Minibinder variants against a Laceyella phage tail assembly protein

A glutamine at the end of a helix, surrounded by arginine and aromatic side chains of the starting binder, stood out at the modelled site. It belonged to the target, a phage tail assembly protein from Laceyella (possibly just one domain of it). The binder had 74 residues and made most of its contacts through its second helix.

Target: MANKVKGQRSFVAGGQTYTVHFDFNALAELEEATGLTVPKISEQMQDTSRISIKFMRALAWAGLLKHHGLSLTEAGEVMSQGDMNEIFMAVGEAFATSMMTEEQIRELEAQKKTGQKKVAPPTEPMSGTGIK

Starting binder: SLAEAEARLRRLERELDELQEQSRRQPPADFSDPANFDQAALEMAEAFRINFRILYVTAEIVALKEEIARLRRQ

Here is the predicted structure of the unmutated complex.
């Protein structure tokens, strides 16, 4: 249910669950903080040389405004208490899906389930007795 | 044109395959050693770019397939 909400994802840090949500106000605040329009922010997210720690904190901060109302400093503290890989995945997905149609979101969710499905390690690979 | 849309779709699908392979090979960022902080930050930024680009390209492919279907019905 929460994974299908446009522009919303969650992560855990310091034993607490945080909701990243890019609604209209979050996007406006992000534009103000970066000095960039949303399309230009999207371009920056696709250029490794322009993805600084400062930029990543601004993204997380904006995404945490609606549900948590954190300052920039507080957002940075939350990020330091969690897994940066998980946090940035949640932030990037929330931002990306805020820009998408429902059909695009459905396809992303379908591809994630089929393309990221874990494969159980085979215990005994034998013809005629294995799982199909 | 239809030909241009089809060529773009093929390029995006190839890029998506490459990005997914890059994602599987990307080393996890490890911030545990302060001497390696700059390298960890670079690895984190590259992992973020790869994952965001995958999302972006997937959305573009969906839109483009729909456009191609419409053009083929003209």
């Amino acid at each position: 249910m929460a994974n299908k909400v446009k522009g919303q994802r969650s992560f855990v840090a310091g034993g607490q669950t945080y909701t990243v949500h890019f609604d209209f106000n979050a996007l406006a605040e992000l534009e103000e903080a970066t000095g960039l329009t949303v399309p230009k922010i999207s371009e920056q997210m696709q250029d490794t040389s322009r993805i600084s720690i400062k930029f990543m904190r601004a993204l997380a901060w904006a995404g945490l405004l609606k549900h948590h109302g954190l300052s920039l400093t507080e957002a940075g503290e939350v990020m330091s208490q969690g897994d940066m890989n998980e946090i940035f995945m949640a932030v990037g997905e929330a931002f990306a899906t805020s820009m998408m149609t429902e059909e695009q979101i459905r396809e992303l969710e379908a591809q994630k389930k089929t393309g990221q499905k874990k494969v159980a390690p085979p215990t005994e690979p034998m013809s005629g007795t294995g799982i199909k | 044109s239809l030909a241009e849309a089809e060529a773009r779709l093929r390029r995006l699908e190839r890029e998506l395959d490459e990005l997914q392979e890059q994602s599987r090979r990307q080393p996890p960022a490890d911030f545990s050693d302060p001497a390696n902080f700059d390298q960890a930050a670079l690895e984190m930024a590259e992992a973020f770019r790869i994952n965001f680009r995958i999302l972006y390209v997937t959305a573009e492919i969906v839109a483009l397939k729909e456009e191609i279907a419409r053009l083929r019905r003209q």

All structures here, and every gain, loss or tie in binding, were computed rather than measured. Each variant was made from, and compared with, the best design up to that point, called the baseline. Replacements always refer to the binder.

Variant 1. S23→L/M44→L/L55→K/Y56→T seemed to hurt predicted binding badly. In the second helix, binder M44 had rested on target M84 and F88, L55 on target E93, A96 and L108, and Y56 on target Q46. S23, in the first helix, had no steady partner. The variant could not be placed reliably on the target. A charged lysine in the partly nonpolar seat of L55 was a plausible cause, but no replacement could be singled out.

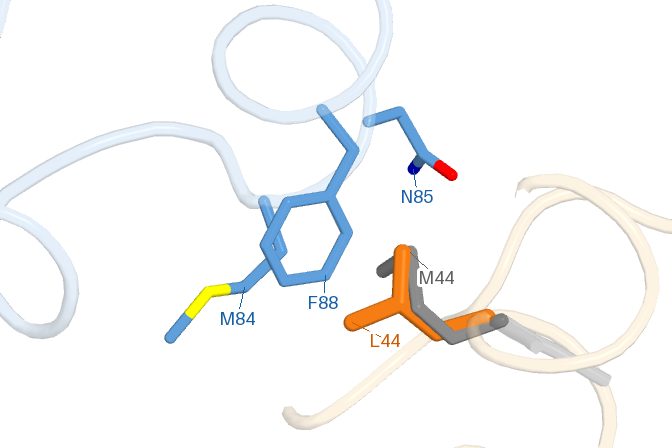
M44→L, laid onto the earlier pose near target M84, N85 and F88, with the old side chain gray, the new one orange and target residues blue. Each close-up shows one of several predicted models, with close polar atoms joined by dashes; the text counts only contacts that most of the models share.

Variant 2. T58→N, in the binder's second helix, disfavored binding in the prediction. The threonine had lain against target L108 and hydrogen-bonded to target Q111. Asparagine kept only the L108 contact, so it apparently put a more polar group beside a leucine without a hydrogen bond in return.

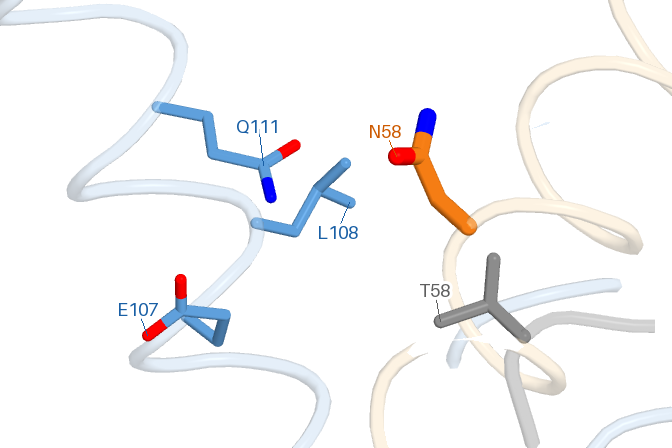
T58→N with target E107, L108 and Q111.

Variant 3. The predicted consequence of T58→V was stronger binding. Valine, shaped like threonine but with a methyl for the hydroxyl, gave up the bond to target Q111 and lay against target E107 as well as L108. Binder R53 also lost its packing against target Q46. Together with the asparagine result, this suggested that nonpolar contact mattered more here than the hydrogen bond. The variant became the baseline.

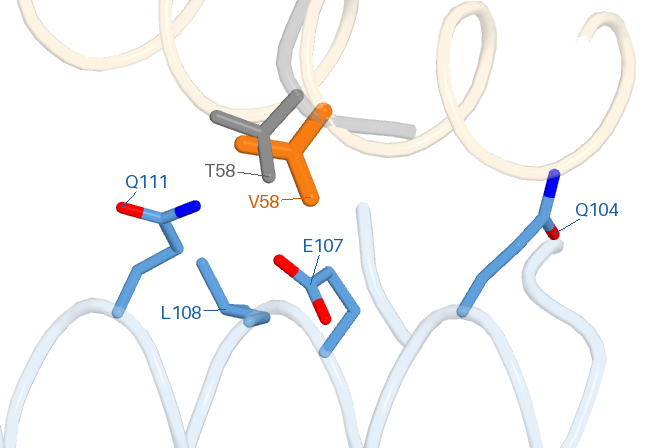
T58→V with target Q104, E107, L108 and Q111.

Variant 4. S23→L appeared to hurt binding in the model. The first-helix serine had made no lasting contact, and the leucine only grazed target M89, while binder Y56 lost its contact with target Q46. The added nonpolar surface found little to cover, though that did not fully explain the decline.

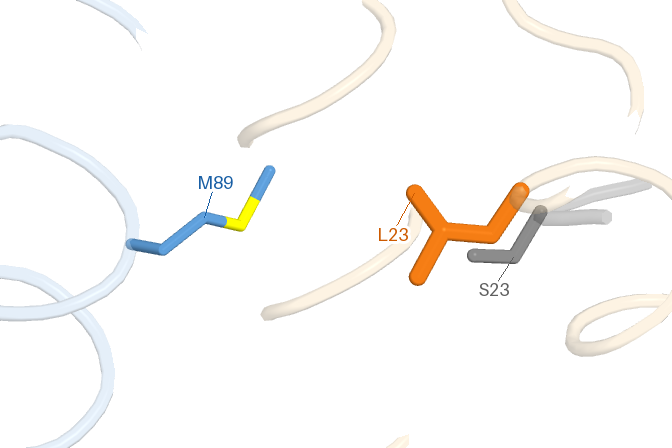
S23→L with target M89.

Variant 5. S23→L/F37→E/A41→L/M44→L was predicted to favor binding. Binder positions 23 and 37 had no steady target contact before or after. Early in the second helix, L41 reached target I53, which the short alanine had not. L44 kept the methionine's contact with target M84 and exchanged target F88 for M56 and N85. Broader nonpolar coverage may have helped, but the credit could not be divided. All four replacements joined V58 in the baseline, including L23, which had been unfavorable alone.

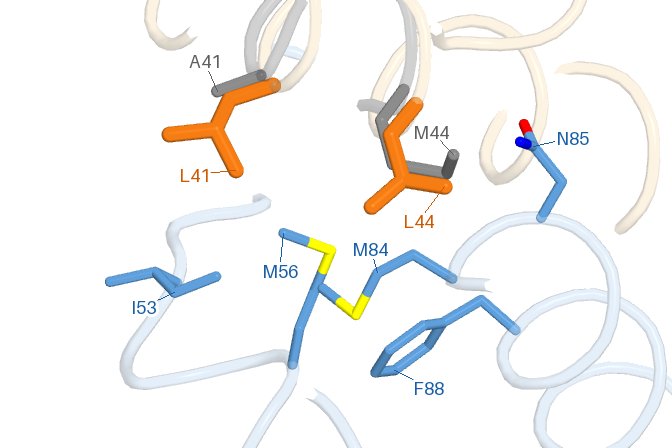
M44→L and A41→L with target I53, M56, M84, N85 and F88.

Variant 6. Q20→F left predicted binding about the same. In the baseline, this first-helix glutamine hydrogen-bonded to target Q111. The ring instead lay across target Q111, K112 and G115, and binder L16 also reached Q111. The new packing seemed to offset the lost bond and no more, so Q20 stayed.

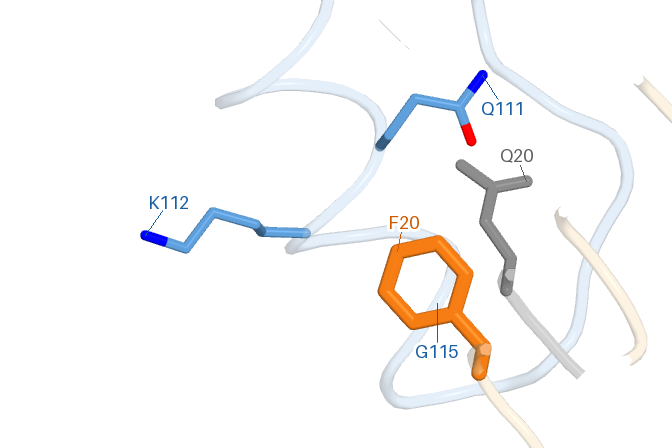
Q20→F with target Q111, K112 and G115.

Variant 7. F31→L/L44→I/R53→W/L55→F looked very harmful to modelled binding. Binder F31, in the loop between the helices, had shared target M84 with L44, while R53 had hydrogen-bonded to target Q46 and L55 had sat over target A96. No dependable pose emerged. Tryptophan lacks arginine's flexible, polar reach, and a ring at 55 might have crowded the site, but neither was tested alone.

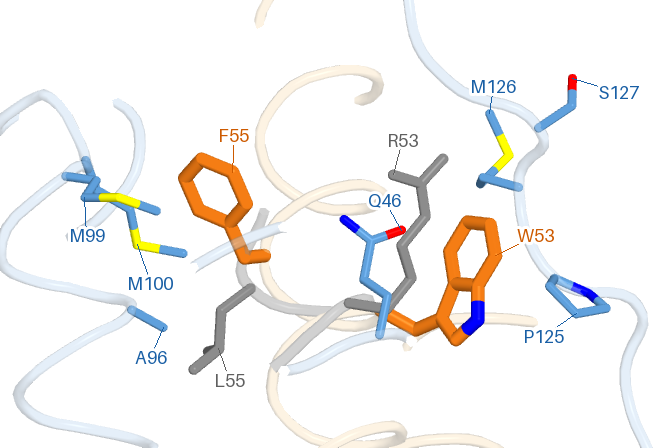
L55→F and R53→W with target residues including Q46, A96, M99 and M100.

Variant 8. L44→A/A47→V/F48→Y/Y56→F strongly disfavored computed binding. Binder F48 had occupied a nonpolar hollow formed by target M45, I51, L59, F88 and G92. Binder A47 had brushed target M89, and Y56 had leaned on target Q46. The variant's placement was uncertain. A hydroxyl in the hollow could have been costly, as could trimming L44 back from target M56 and M84.

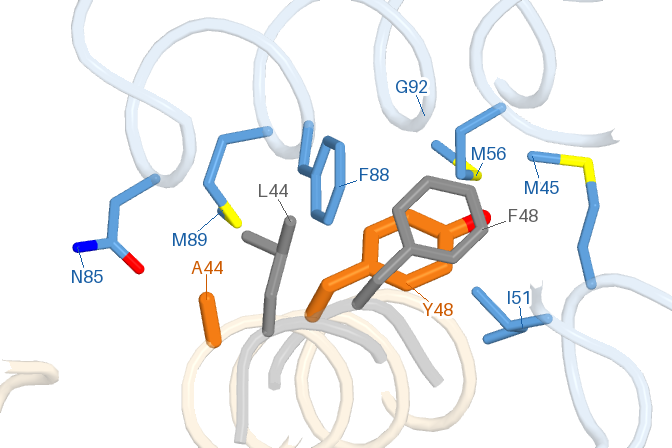
F48→Y and L44→A with target residues including M45, I51, M56, F88 and G92.

Variant 9. L55→R resulted in much weaker predicted binding. The arginine kept the leucine's contacts with target E93, A96 and L108, added target M100 and formed a salt bridge with E93. Elsewhere, binder K65 paired with target E107 and binder L16 touched target Q111. These gains did not explain the result. One possibility was that stripping water from a charged group among alanine, methionine and leucine cost more than the salt bridge repaid.

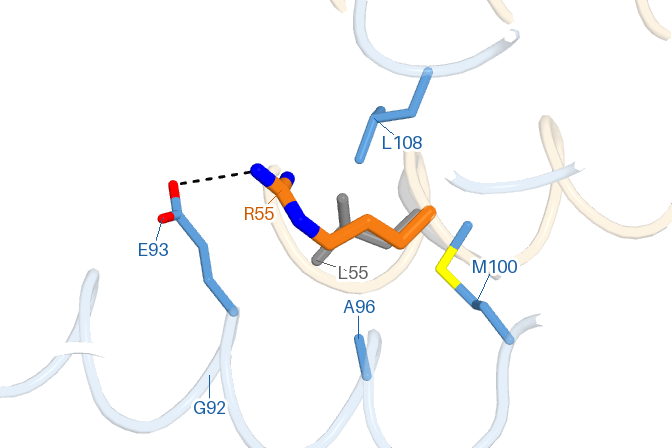
L55→R with target G92, E93, A96, M100 and L108.

Variant 10. L41→K seemed not to matter for predicted binding. Lysine rested on target I53 as leucine had, presumably using its hydrocarbon stem while its charged tip stayed in water. This position tolerated a positive charge, but the baseline kept L41.

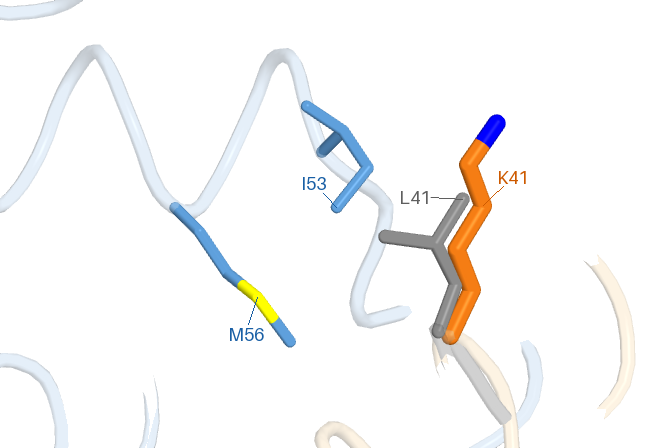
L41→K with target I53 and M56.

Variant 11. A29→Y, in the binder's loop, disfavored binding in the model. The backbone at A29 had hydrogen-bonded to target N85, whereas the tyrosine merely lay against it. Nearby, binder L44 lost target M56, and binder F48 traded target L59 for M56 and M89. The bulky ring may have disturbed the way the loop settled on the target.

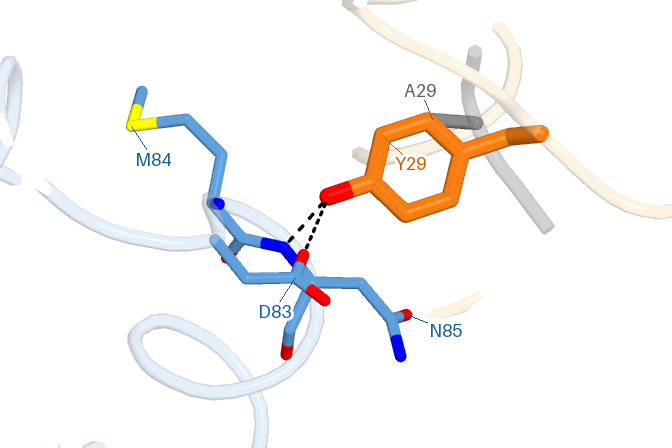
A29→Y with target D83, M84 and N85.

Variant 12. The computed effect of F52→D was weakened binding. The ring, midway along the second helix, had covered target S42, M45, Q46, F95 and A96. The short, charged aspartate only skimmed S42 and Q46, probably leaving the nonpolar patch unfilled. Binder R49 also lost its packing on target D47 and T48, and binder R53 its hydrogen bond to Q46.

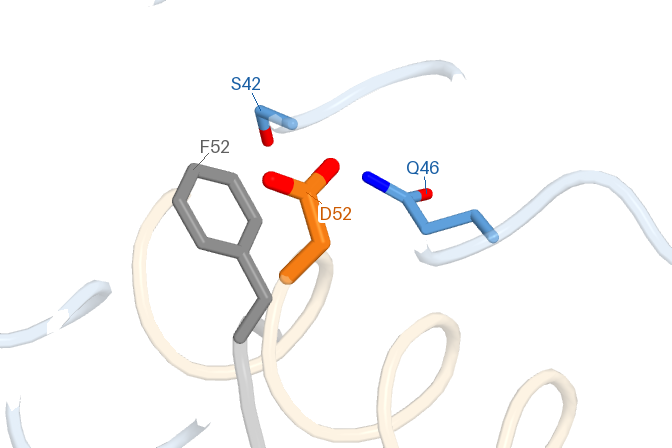
F52→D, with the old binder laid onto the new pose beside target S42 and Q46.

Variant 13. F31→E/A47→V/R53→D/L55→R was expected to hurt binding severely, and the pose shifted. Binder E31 and D53 held neither target M84 nor Q46, their predecessors' partners. V47 leaned more fully on target M89, and R55 left the leucine's seat for target M99 and M100. The binder also lost its hydrogen bonds to target N85 and T48, and its E13 came near the like-charged target E107. L55→R had been very damaging alone, so the cost of the others remained unclear.

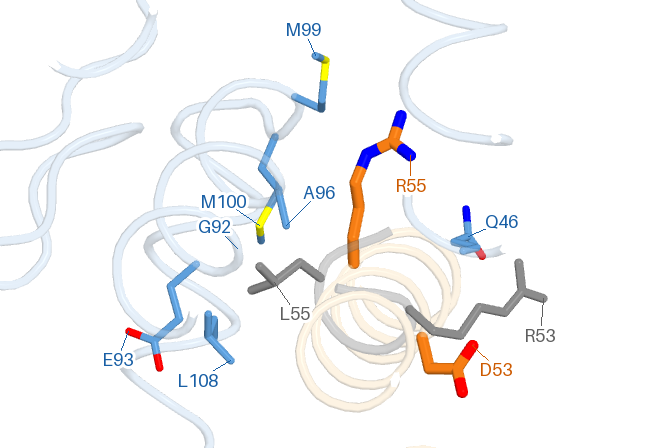
L55→R and R53→D with target residues including Q46, E93, A96, M99 and M100.

Variant 14. E46→P/A47→E/R49→F/N51→P, all in the second helix, sharply disfavored predicted binding. Binder E46 and R49 had both hydrogen-bonded to target T48, and binder A47 and N51 had faced target M89. The model found no trustworthy arrangement. Prolines interrupt a helix's backbone hydrogen bonds and may have deformed the binding surface, while neither new side chain at 46 or 49 could bond to T48.

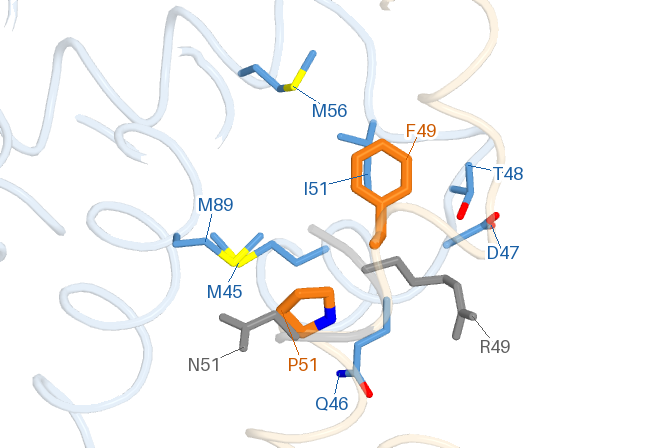
R49→F and N51→P, laid onto the earlier pose near target Q46, D47, T48 and M89.

Variant 15. E46→Y/R49→K/A59→L/V62→T led to far weaker modelled binding, with no convincing pose. The first pair altered both binder partners of target T48. Farther along the helix, binder A59 had sat against target M100 and Q104, and V62 against target E103, Q104 and E107. Leucine may have been too large where alanine fitted, but the damage could have come from either region.

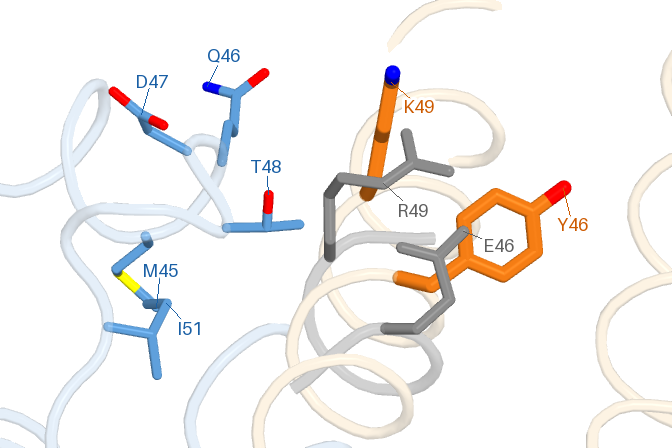
R49→K and E46→Y with target M45, Q46, D47, T48 and I51.

Variant 16. Y56→Q made little apparent difference to predicted binding. The tyrosine had rested on target Q46, which the glutamine scarcely reached. That ring contact therefore seemed dispensable, although the baseline retained Y56.

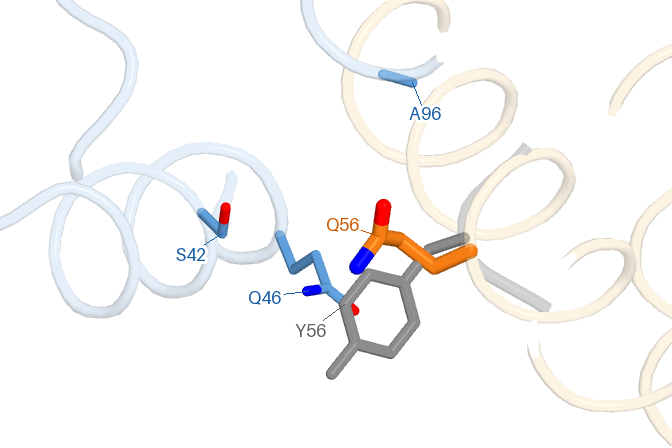
Y56→Q with target S42, Q46 and A96.

Variant 17. L55→I had a neutral influence on computed binding. Isoleucine kept the contacts with target E93, A96 and L108 and added M100. Binder N51 gained a hydrogen bond to E93, while binder F48 took over target M56 from L44 and lost target L59. Arginine had touched the same residues and fared far worse, which suggested a preference for an uncharged aliphatic side chain of this size. L55 stayed.

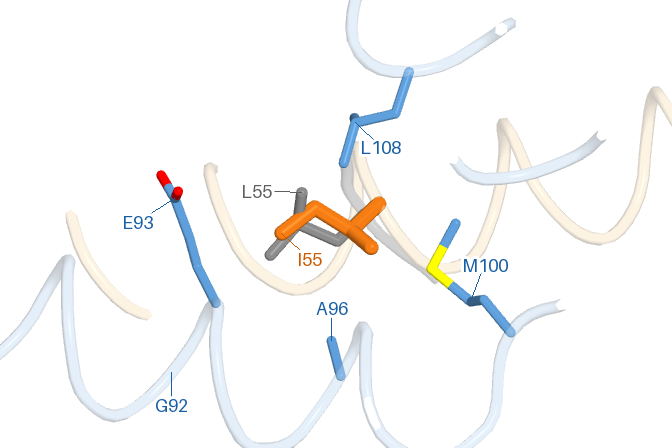
L55→I with target G92, E93, A96, M100 and L108.

Variant 18. P28→E/R49→Q/R53→S/A59→T greatly weakened predicted binding. In the binder's loop, E28 pressed on target N85, which proline had only brushed, but came near the negative target D83. Binder Q49 kept the arginine's contacts, including the bond to target T48, and added target I51. Binder S53 lost the hydrogen bond to target Q46, T59 the backbone bond to target Q104, and E46 its bond to T48. Charge repulsion and lost bonds were both plausible contributors.

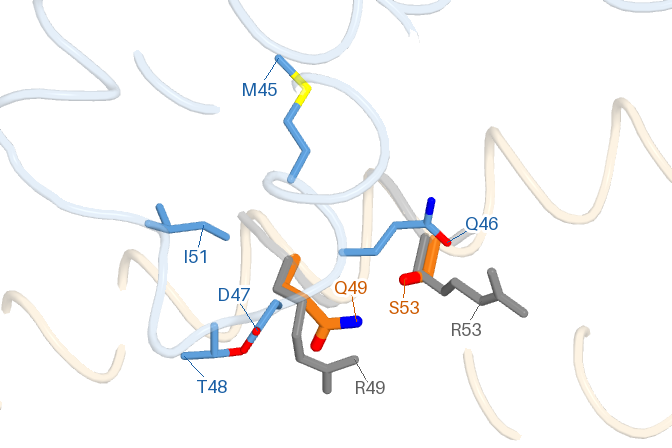
R49→Q and R53→S with target M45, Q46, D47, T48 and I51.

The best design overall was variant 5, carrying S23→L/F37→E/A41→L/M44→L/T58→V. Its predicted binding was far better than that of the start, and its interface was modelled with confidence.

Final binder: SLAEAEARLRRLERELDELQEQLRRQPPADFSDPANEDQALLELAEAFRINFRILYVVAEIVALKEEIARLRRQ

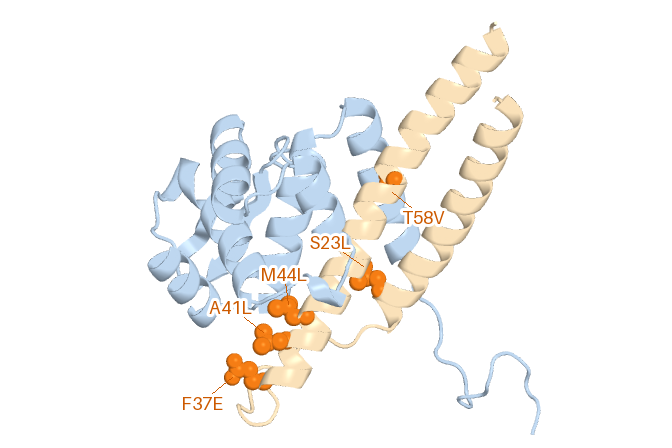
The final complex, with the target pale blue, the binder pale orange and the side chains that differ from the start as orange spheres.

The predictions favored a largely nonpolar stripe along the binder's second helix. At its center, binder F48 filled the hollow by target M45, I51 and F88, and F52 covered target M45, F95 and A96, though only F52 was tested alone. Binder position 55 suited leucine or isoleucine over target A96 and L108, and position 58 suited valine better than threonine or asparagine. Binder L41 and L44 extended the stripe to target I53, M56 and M84.

Around the stripe, the favored design kept hydrogen bonds from binder E46 and R49 to target T48, from binder R53 to target Q46, and from the backbone of binder A29 and A59 to target N85 and Q104. There was room for lysine at binder position 41, glutamine at 56 or phenylalanine at 20. The predictions argued against arginine at 55 even with a salt bridge, aspartate at 52, tyrosine at 29 and leucine added alone at 23. On evidence from combined replacements only, they also discouraged prolines within the binding helix, a negative charge near target D83 and the loss of R53.